Target, a phage-related protein (possibly a single domain of it): MAAKERFTLNSQTIWQPDKDLGYSLETTYTKDSTRSQGGTGHFTPMFTVEQFAYTASNVPVAEVTKILQIIGKGKSFTLHAFSPYYGEWRNALFYVGKGNLSIGVLSEDQKTISSLTFNMQGVKPL

Starting design, a 67-residue minibinder: SPPIRKANMLKLTIEFKFDEQGRGTATGYLRYRDGSRVRERVVTEPINAVSGVPAIADEIRRRYISN

Here is the predicted structure of the unmutated complex.
Amino acid sequence: MAAKERFTLNSQTIWQPDKDLGYSLETTYTKDSTRSQGGTGHFTPMFTVEQFAYTASNVPVAEVTKILQIIGKGKSFTLHAFSPYYGEWRNALFYVGKGNLSIGVLSEDQKTISSLTFNMQGVKPL
Amino acid sequence: SPPIRKANMLKLTIEFKFDEQGRGTATGYLRYRDGSRVRERVVTEPINAVSGVPAIADEIRRRYISN
Repeated sequence: MAAKERFTLNSQTIWQPDKDLGYSLETTYTKDSTRSQGGTGHFTPMFTVEQFAYTASNVPVAEVTKILQIIGKGKSFTLHAFSPYYGEWRNALFYVGKGNLSIGVLSEDQKTISSLTFNMQGVKPL
Repeated sequence: SPPIRKANMLKLTIEFKFDEQGRGTATGYLRYRDGSRVRERVVTEPINAVSGVPAIADEIRRRYISN
């Protein structure tokens, strides 16, 4: 379903995904040895981050370039998206981790890329 | 023989999928290391509204993660 607001990266409106962004919460745990008895541990949450998944088909080459010049520099960027966790549209810092970017094939007329998929990881824990 | 090792790293990813009414599923992927192997357990819970994300995340953590 089309969102009333548009997704942006670094305040730039990008080619909108085929559907809404995929949404995940990732919690990293550590063993809490202070709760252990006889070497059995319990897991304590360290932090939770939001993750958004972008998928788009048949994206104009210029739009793919625009997105890659933001997400492919090895730096964080600001994503504007609706957060189900907070129940609102918000801006927060994200990055694209190693192996979380996939680009399809160039069309025969060289105007479009068949697919663009990337996963964005929140920088700051919830 | 080598000593038995306890799992010592756990990551839980909860993937949410919604229909247009905000109903759907929350799927938890519990990944942990047990010795040299990475293991995964998959659990699924219904979600009745987008506003339920914090509550269902807490429920999955409570039911499937020892604390």

The site centered on a target strand running from Tyr23 to Tyr29. The binder's first strand paired with it through backbone hydrogen bonds from Leu10, Leu12, Ile14 and Phe16. On the binder's helix, Val50, Val53 and Pro54 rested against the target loop bearing Pro84 and Tyr85. All structures and outcomes here were computed, and none was measured.

## Round 1: L10D/K11T/P54A

L10D/K11T/P54A was expected to weaken binding greatly. Binder Leu10 had lain against target Tyr29 and Phe43, Lys11 against target Glu26, and Pro54 against target Tyr85. The variant could not be placed reliably on the target. Putting a carboxylate beside aromatic rings may have been costly, but the three effects could not be separated.

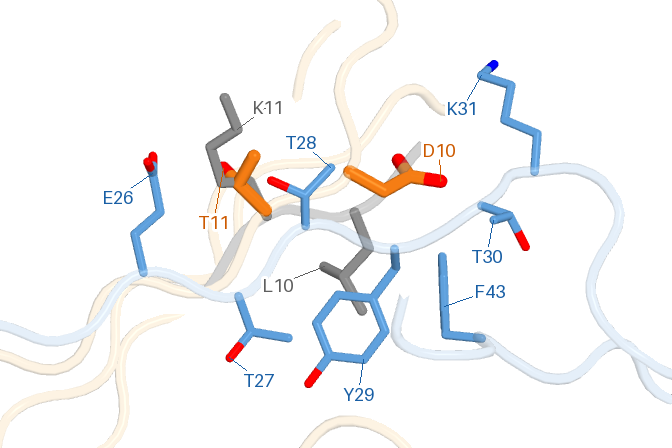
L10D and K11T near target Glu26, Tyr29 and Phe43, with old side chains gray, new ones orange and target residues blue. Throughout, dashed lines are the polar contacts of just the one model drawn; the discussion ignores those that don't recur across predictions.

## Round 2: L10V

L10V made for a worse binder in the prediction. Like leucine, the valine hydrogen-bonded to the backbone of target Tyr29 and touched both that residue and Phe43. However, binder Ser66 lost its backbone bond to target Phe43, suggesting that the shorter side chain supported this end of the interface less well.

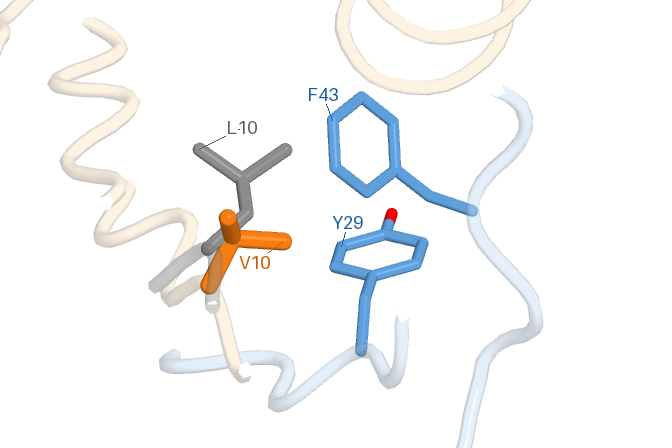
L10V beside target Tyr29 and Phe43.

## Round 3: A7S/F16V/V50I

Built from the starting design, A7S/F16V/V50I was modelled as the stronger binder. In the helix, the longer Ile50 reached target Phe82 as well as Pro84, a good hydrophobic match. Binder Val16 kept the backbone bond to target Tyr23 but gave up packing against it and Leu25, while loop residue Ser7 only grazed target Lys31.

Binder Lys6 and Met9 now leaned on target Tyr29, whereas Leu10 lost its packing and Thr13 its hydrogen bond to target Glu26. No single mutation could be credited, and all three entered the running best.

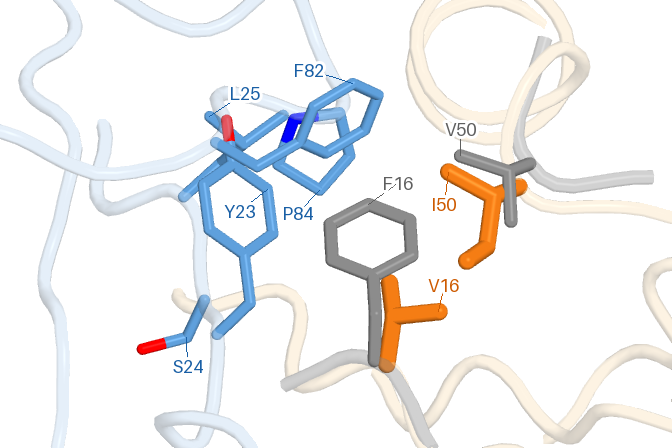
F16V and V50I with target Tyr23, Leu25, Phe82 and Pro84.

## Round 4: M9L

M9L was expected to weaken binding sharply. Leucine lay against target Tyr29 in the binder's loop just as methionine had, and binder Val16 even gained packing with target Tyr23. The contacts did not explain the decline.

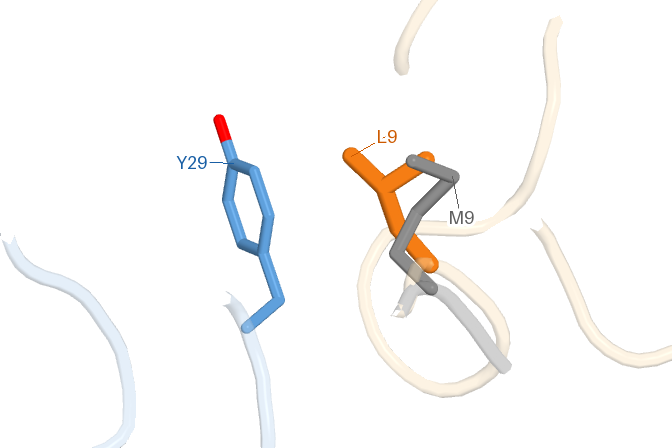
M9L next to target Tyr29.

## Round 5: P54R

P54R made for a much worse predicted binder. Proline had set its compact ring against target Tyr85, and with arginine no dependable binding arrangement emerged. A long, charged side chain may have been a poor substitute for that small nonpolar surface.

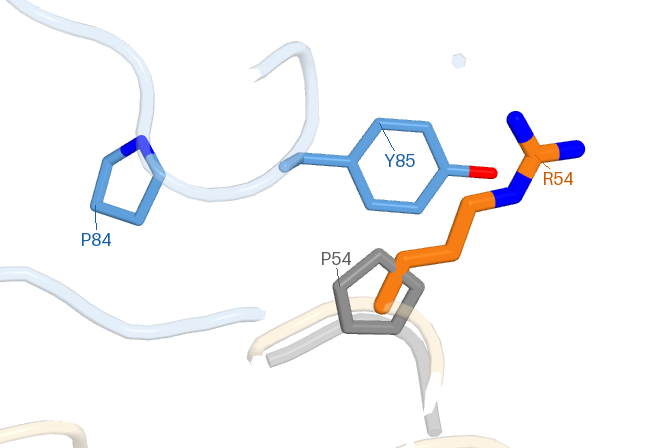
P54R near target Pro84 and Tyr85.

## Round 6: M9A/K11G/I65L

Compared with the running best, M9A/K11G/I65L was computed to bind far more weakly, and its position on the target was uncertain. The mutations removed the binder methionine that touched target Tyr29 and the lysine that formed a salt bridge with target Glu26. Glycine also tends to destabilize strands. Binder Ile65 had only brushed target Tyr29, so it had less contact to lose.

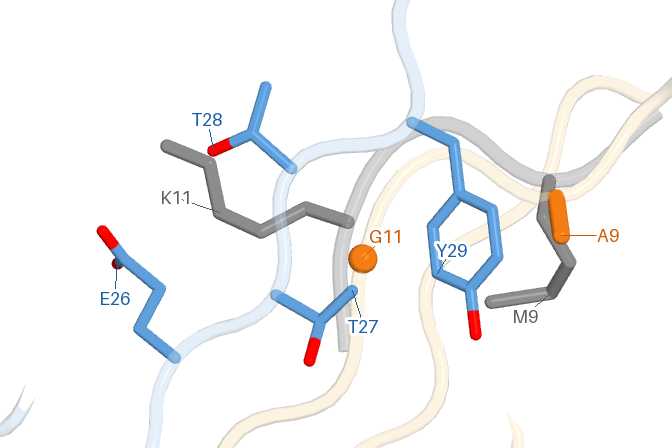
K11G and M9A near target Glu26 and Tyr29, with the variant laid onto the earlier design's pose.

## Round 7: M9I

M9I was expected to impair binding severely, and no trustworthy complex was obtained. With both leucine and isoleucine faring badly, hydrophobicity alone seemed insufficient at binder position 9. Methionine's flexible, unbranched chain may have fitted target Tyr29 better.

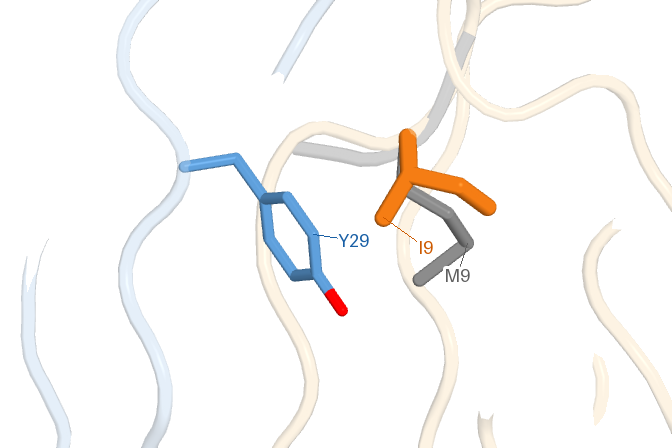
M9I beside target Tyr29.

## Round 8: K6A/L10R/V53I

K6A/L10R/V53I made for a far worse binder in the model. Binder Ala6 scarcely reached target Tyr29, against which lysine had packed. Arg10 preserved the backbone bond to that tyrosine, and Ile53 added target Tyr23 to its contact with Pro84. Binder Arg61 also gained a hydrogen bond to target Thr27. The shortened loop side chain or the new charge at position 10 may have outweighed these gains.

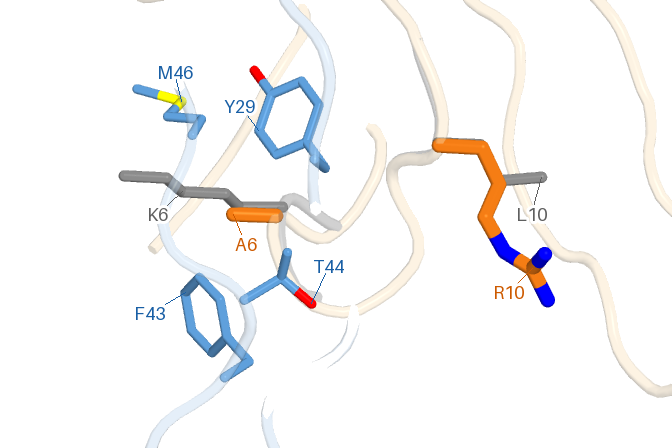
L10R and K6A with target Tyr29, Phe43 and Met46.

## Round 9: S7G/I50V/V53L

The S7G/I50V/V53L variant was predicted to be much weaker than the running best. Binder Gly7 lost serine's faint contact with target Lys31, and Val50 retained target Pro84 but not Phe82. Leu53 met target Tyr23 and Leu25 instead of Pro84, so the helix's hold on the target loop may have loosened.

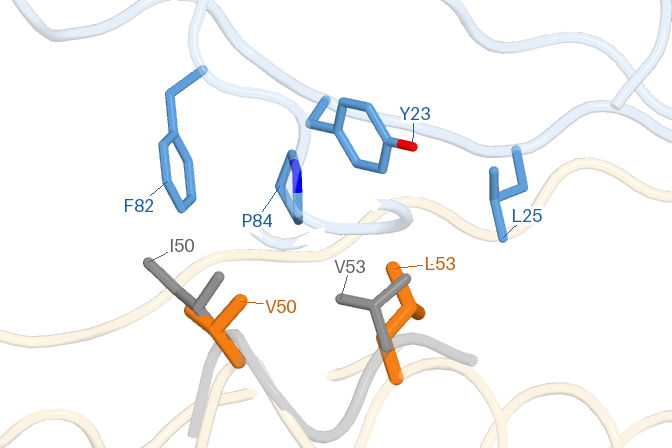
V53L and I50V among target Tyr23, Leu25, Phe82 and Pro84.

## Round 10: V16S/P54S/R61Q

V16S/P54S/R61Q was expected to weaken binding. Binder Ser16 kept the backbone bond to target Tyr23, and Ser54 still touched target Tyr85. Gln61 grazed target Tyr29 and Met46, where arginine had grazed Thr27 and Tyr29. The contacts changed little, although two nonpolar side chains had become small and polar.

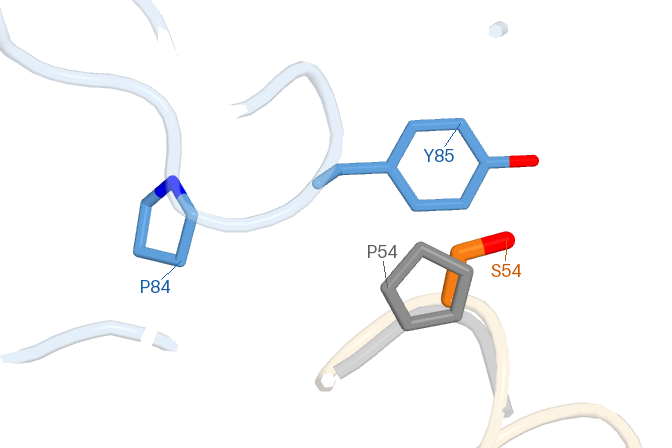
P54S beside target Pro84 and Tyr85.

## Round 11: R61E

R61E made for a better predicted binder. On the binder's helix, arginine had made only glancing contact with target Thr27 and Tyr29. Glutamate hydrogen-bonded to Tyr29, a plausible source of the gain, since a carboxylate is a good partner for a tyrosine hydroxyl. Binder Leu12 also gained packing with target Tyr29, and Val16 with target Tyr23. Glu61 joined the running best.

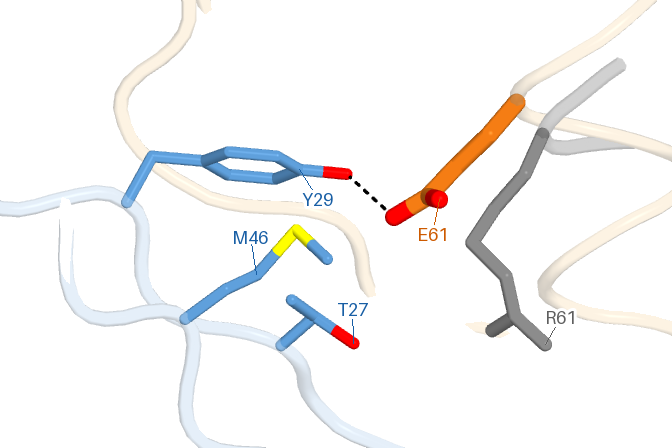
R61E with target Thr27, Tyr29 and Met46.

## Round 12: P54R

Built on the new running best, P54R was modelled as by far the weaker binder. The binder shifted, taking position 54 away from target Tyr85 to the fringe of Tyr29. Binder Arg5 gained a hydrogen bond to target Lys31, and Leu10 packed against target Tyr29 and Phe43. Meanwhile, binder Lys6 and Met9 left target Tyr29, and Lys11 lost its packing with target Glu26. Arginine again seemed unable to stand in for proline.

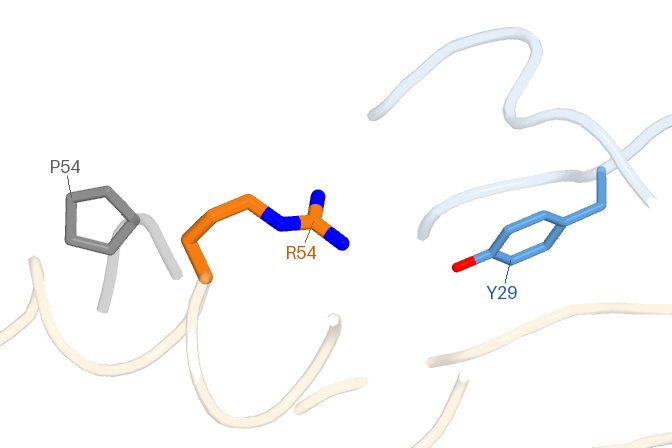
P54R and target Tyr29, with the old binder laid onto the new pose.

## Round 13: G28A/G52L/P54R

G28A/G52L/P54R was expected to reduce binding substantially. Neither binder position 28, in the second strand, nor 52, in the helix, contacted the target steadily before or after mutation. Arg54 did lie against target Tyr85, but neighboring Val53 lost that contact. Given its results alone, arginine was the likeliest cause.

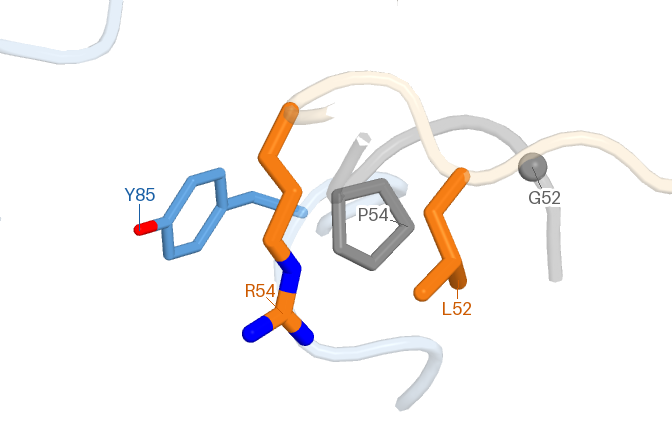
P54R and G52L with target Tyr85.

## Round 14: K11E/I50E/E61D

K11E/I50E/E61D made for a much worse computed binder, with no reliable placement on the target. Binder Glu11 replaced the salt-bridge partner of target Glu26 with a like charge. Glu50 put a charge where isoleucine had met target Phe82 and Pro84, and Asp61 shortened the side chain that had bonded to target Tyr29. Any of these could have contributed.

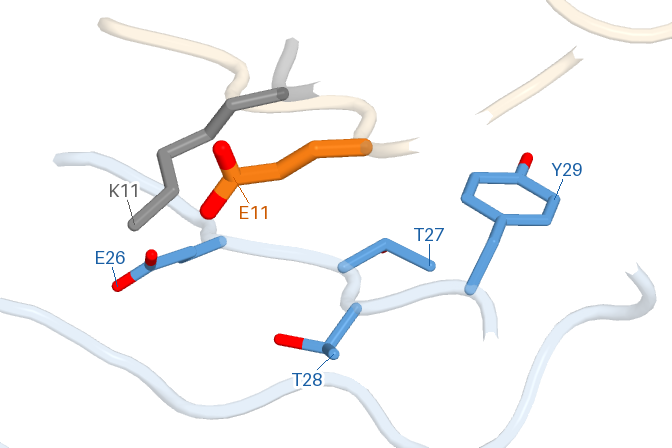
K11E near target Glu26 through Tyr29.

## Round 15: V16F/G52L/E61K

Relative to the running best, V16F/G52L/E61K was predicted to be the stronger binder. The restored binder Phe16 kept the backbone bond and covered target Leu25 as well as Tyr23. Leu52 made no lasting target contact, although replacing glycine can stabilize a helix. Lys61 gave up the hydrogen bond to target Tyr29 and merely brushed Thr27, Tyr29 and Thr48.

Binder Leu12 and Ile50 also lost their packing with target Tyr29 and Phe82, respectively. The larger ring or a steadier helix may have compensated, but neither was tested alone. All three mutations were carried forward.

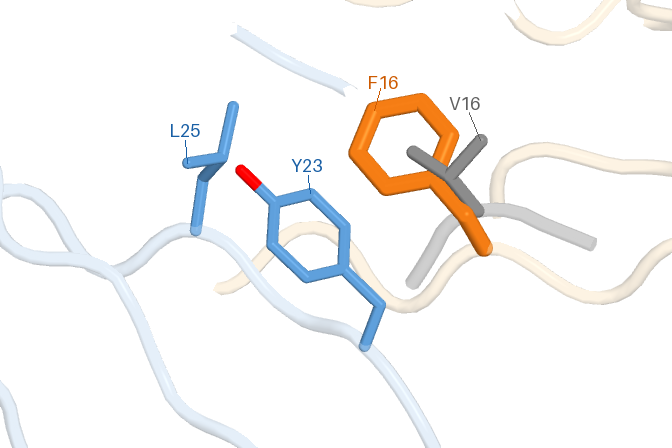
V16F against target Tyr23 and Leu25.

## Round 16: L10A

L10A was expected to weaken binding markedly. Alanine kept the backbone bond to target Tyr29 and touched Phe43, but the binder shifted. Its Asn8 and Lys11 gained hydrogen bonds to target Lys31 and Thr28, and Leu12 met target Tyr29. Binder Lys6 and Met9 lost that tyrosine, and Lys6 also left target Met46. Leucine's bulk may have helped hold this end of the binder in place.

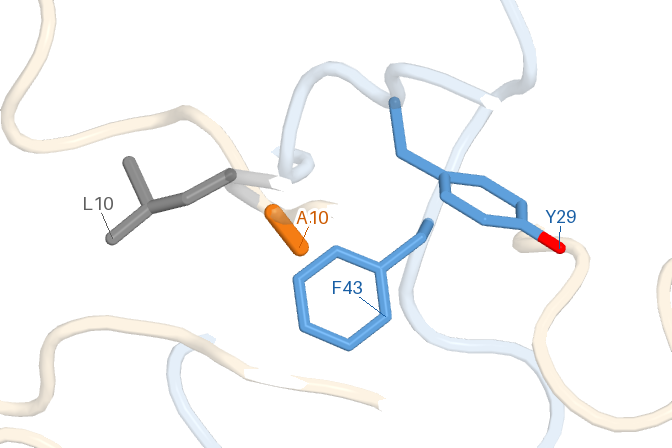
L10A with target Tyr29 and Phe43, the old binder laid onto the new pose.

## Round 17: K11V/F16I/P54A

K11V/F16I/P54A made for a far worse predicted binder, without a credible bound arrangement. It removed the charge paired with target Glu26, the aromatic ring over target Tyr23 and Leu25, and the proline against target Tyr85. Their separate costs were unknown.

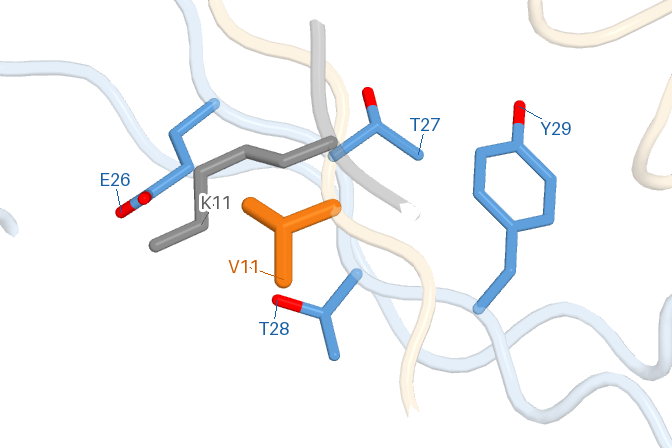
K11V near target Glu26 through Tyr29.

## Round 18: L12F/E15D/V53P

The L12F/E15D/V53P variant was computed to be much weaker than the running best, and its placement was unresolved. Binder Leu12 had bonded to the backbone of target Thr27, Glu15 had skimmed target Tyr23 and Ser24, and Val53 had rested on target Pro84 and Tyr85. Phenylalanine may have crowded the paired strands, aspartate suits strands poorly, and a second proline may have distorted the helix.

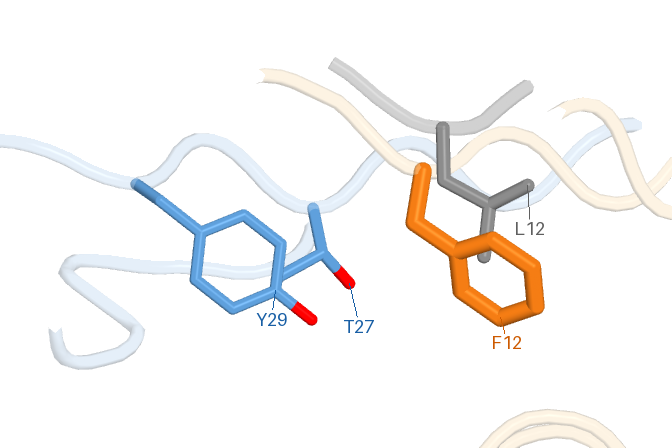
L12F near target Thr27 and Tyr29.

## The final design

The best design came from round 15 and differed from the start by A7S/V50I/G52L/R61K. It was predicted to bind far better, with a confidently modelled interface.

Final sequence: SPPIRKSNMLKLTIEFKFDEQGRGTATGYLRYRDGSRVRERVVTEPINAISLVPAIADEIKRRYISN

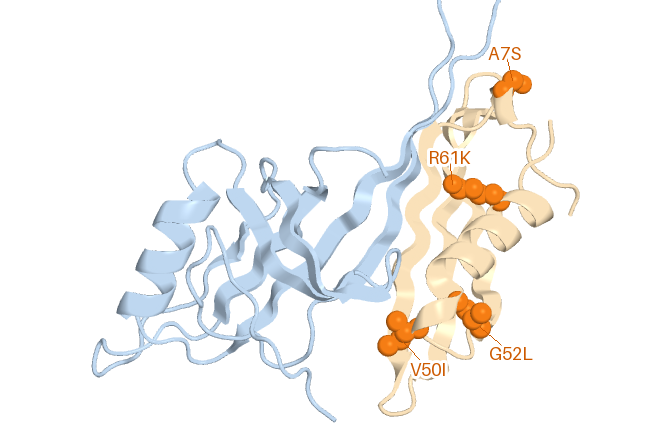
The final complex, with the target pale blue, the binder pale orange and side chains that differ from the start as orange spheres.

The predictions favored a binder strand paired through positions 10, 12, 14 and 16 with target Tyr29, Thr27, Leu25 and Tyr23. Along it, they favored leucine over smaller residues at 10, lysine at 11 opposite target Glu26, and phenylalanine at 16 over target Tyr23 and Leu25. The evidence for the last two came from combined mutations, and valine at 16 also appeared in an improved design. In the preceding loop, the long side chains of Lys6 and Met9 covered target Tyr29.

On the helix, the predictions favored nonpolar Ile50, Val53 and Pro54 against the target's Pro84 and Tyr85 loop. Position 61 was more permissive, with glutamate helping on its own and lysine present in the best design. The clearest changes to avoid were branched side chains at 9, a shorter side chain at 10 and arginine at 54. Every variant that replaced Lys11 also fared badly, though always alongside other mutations.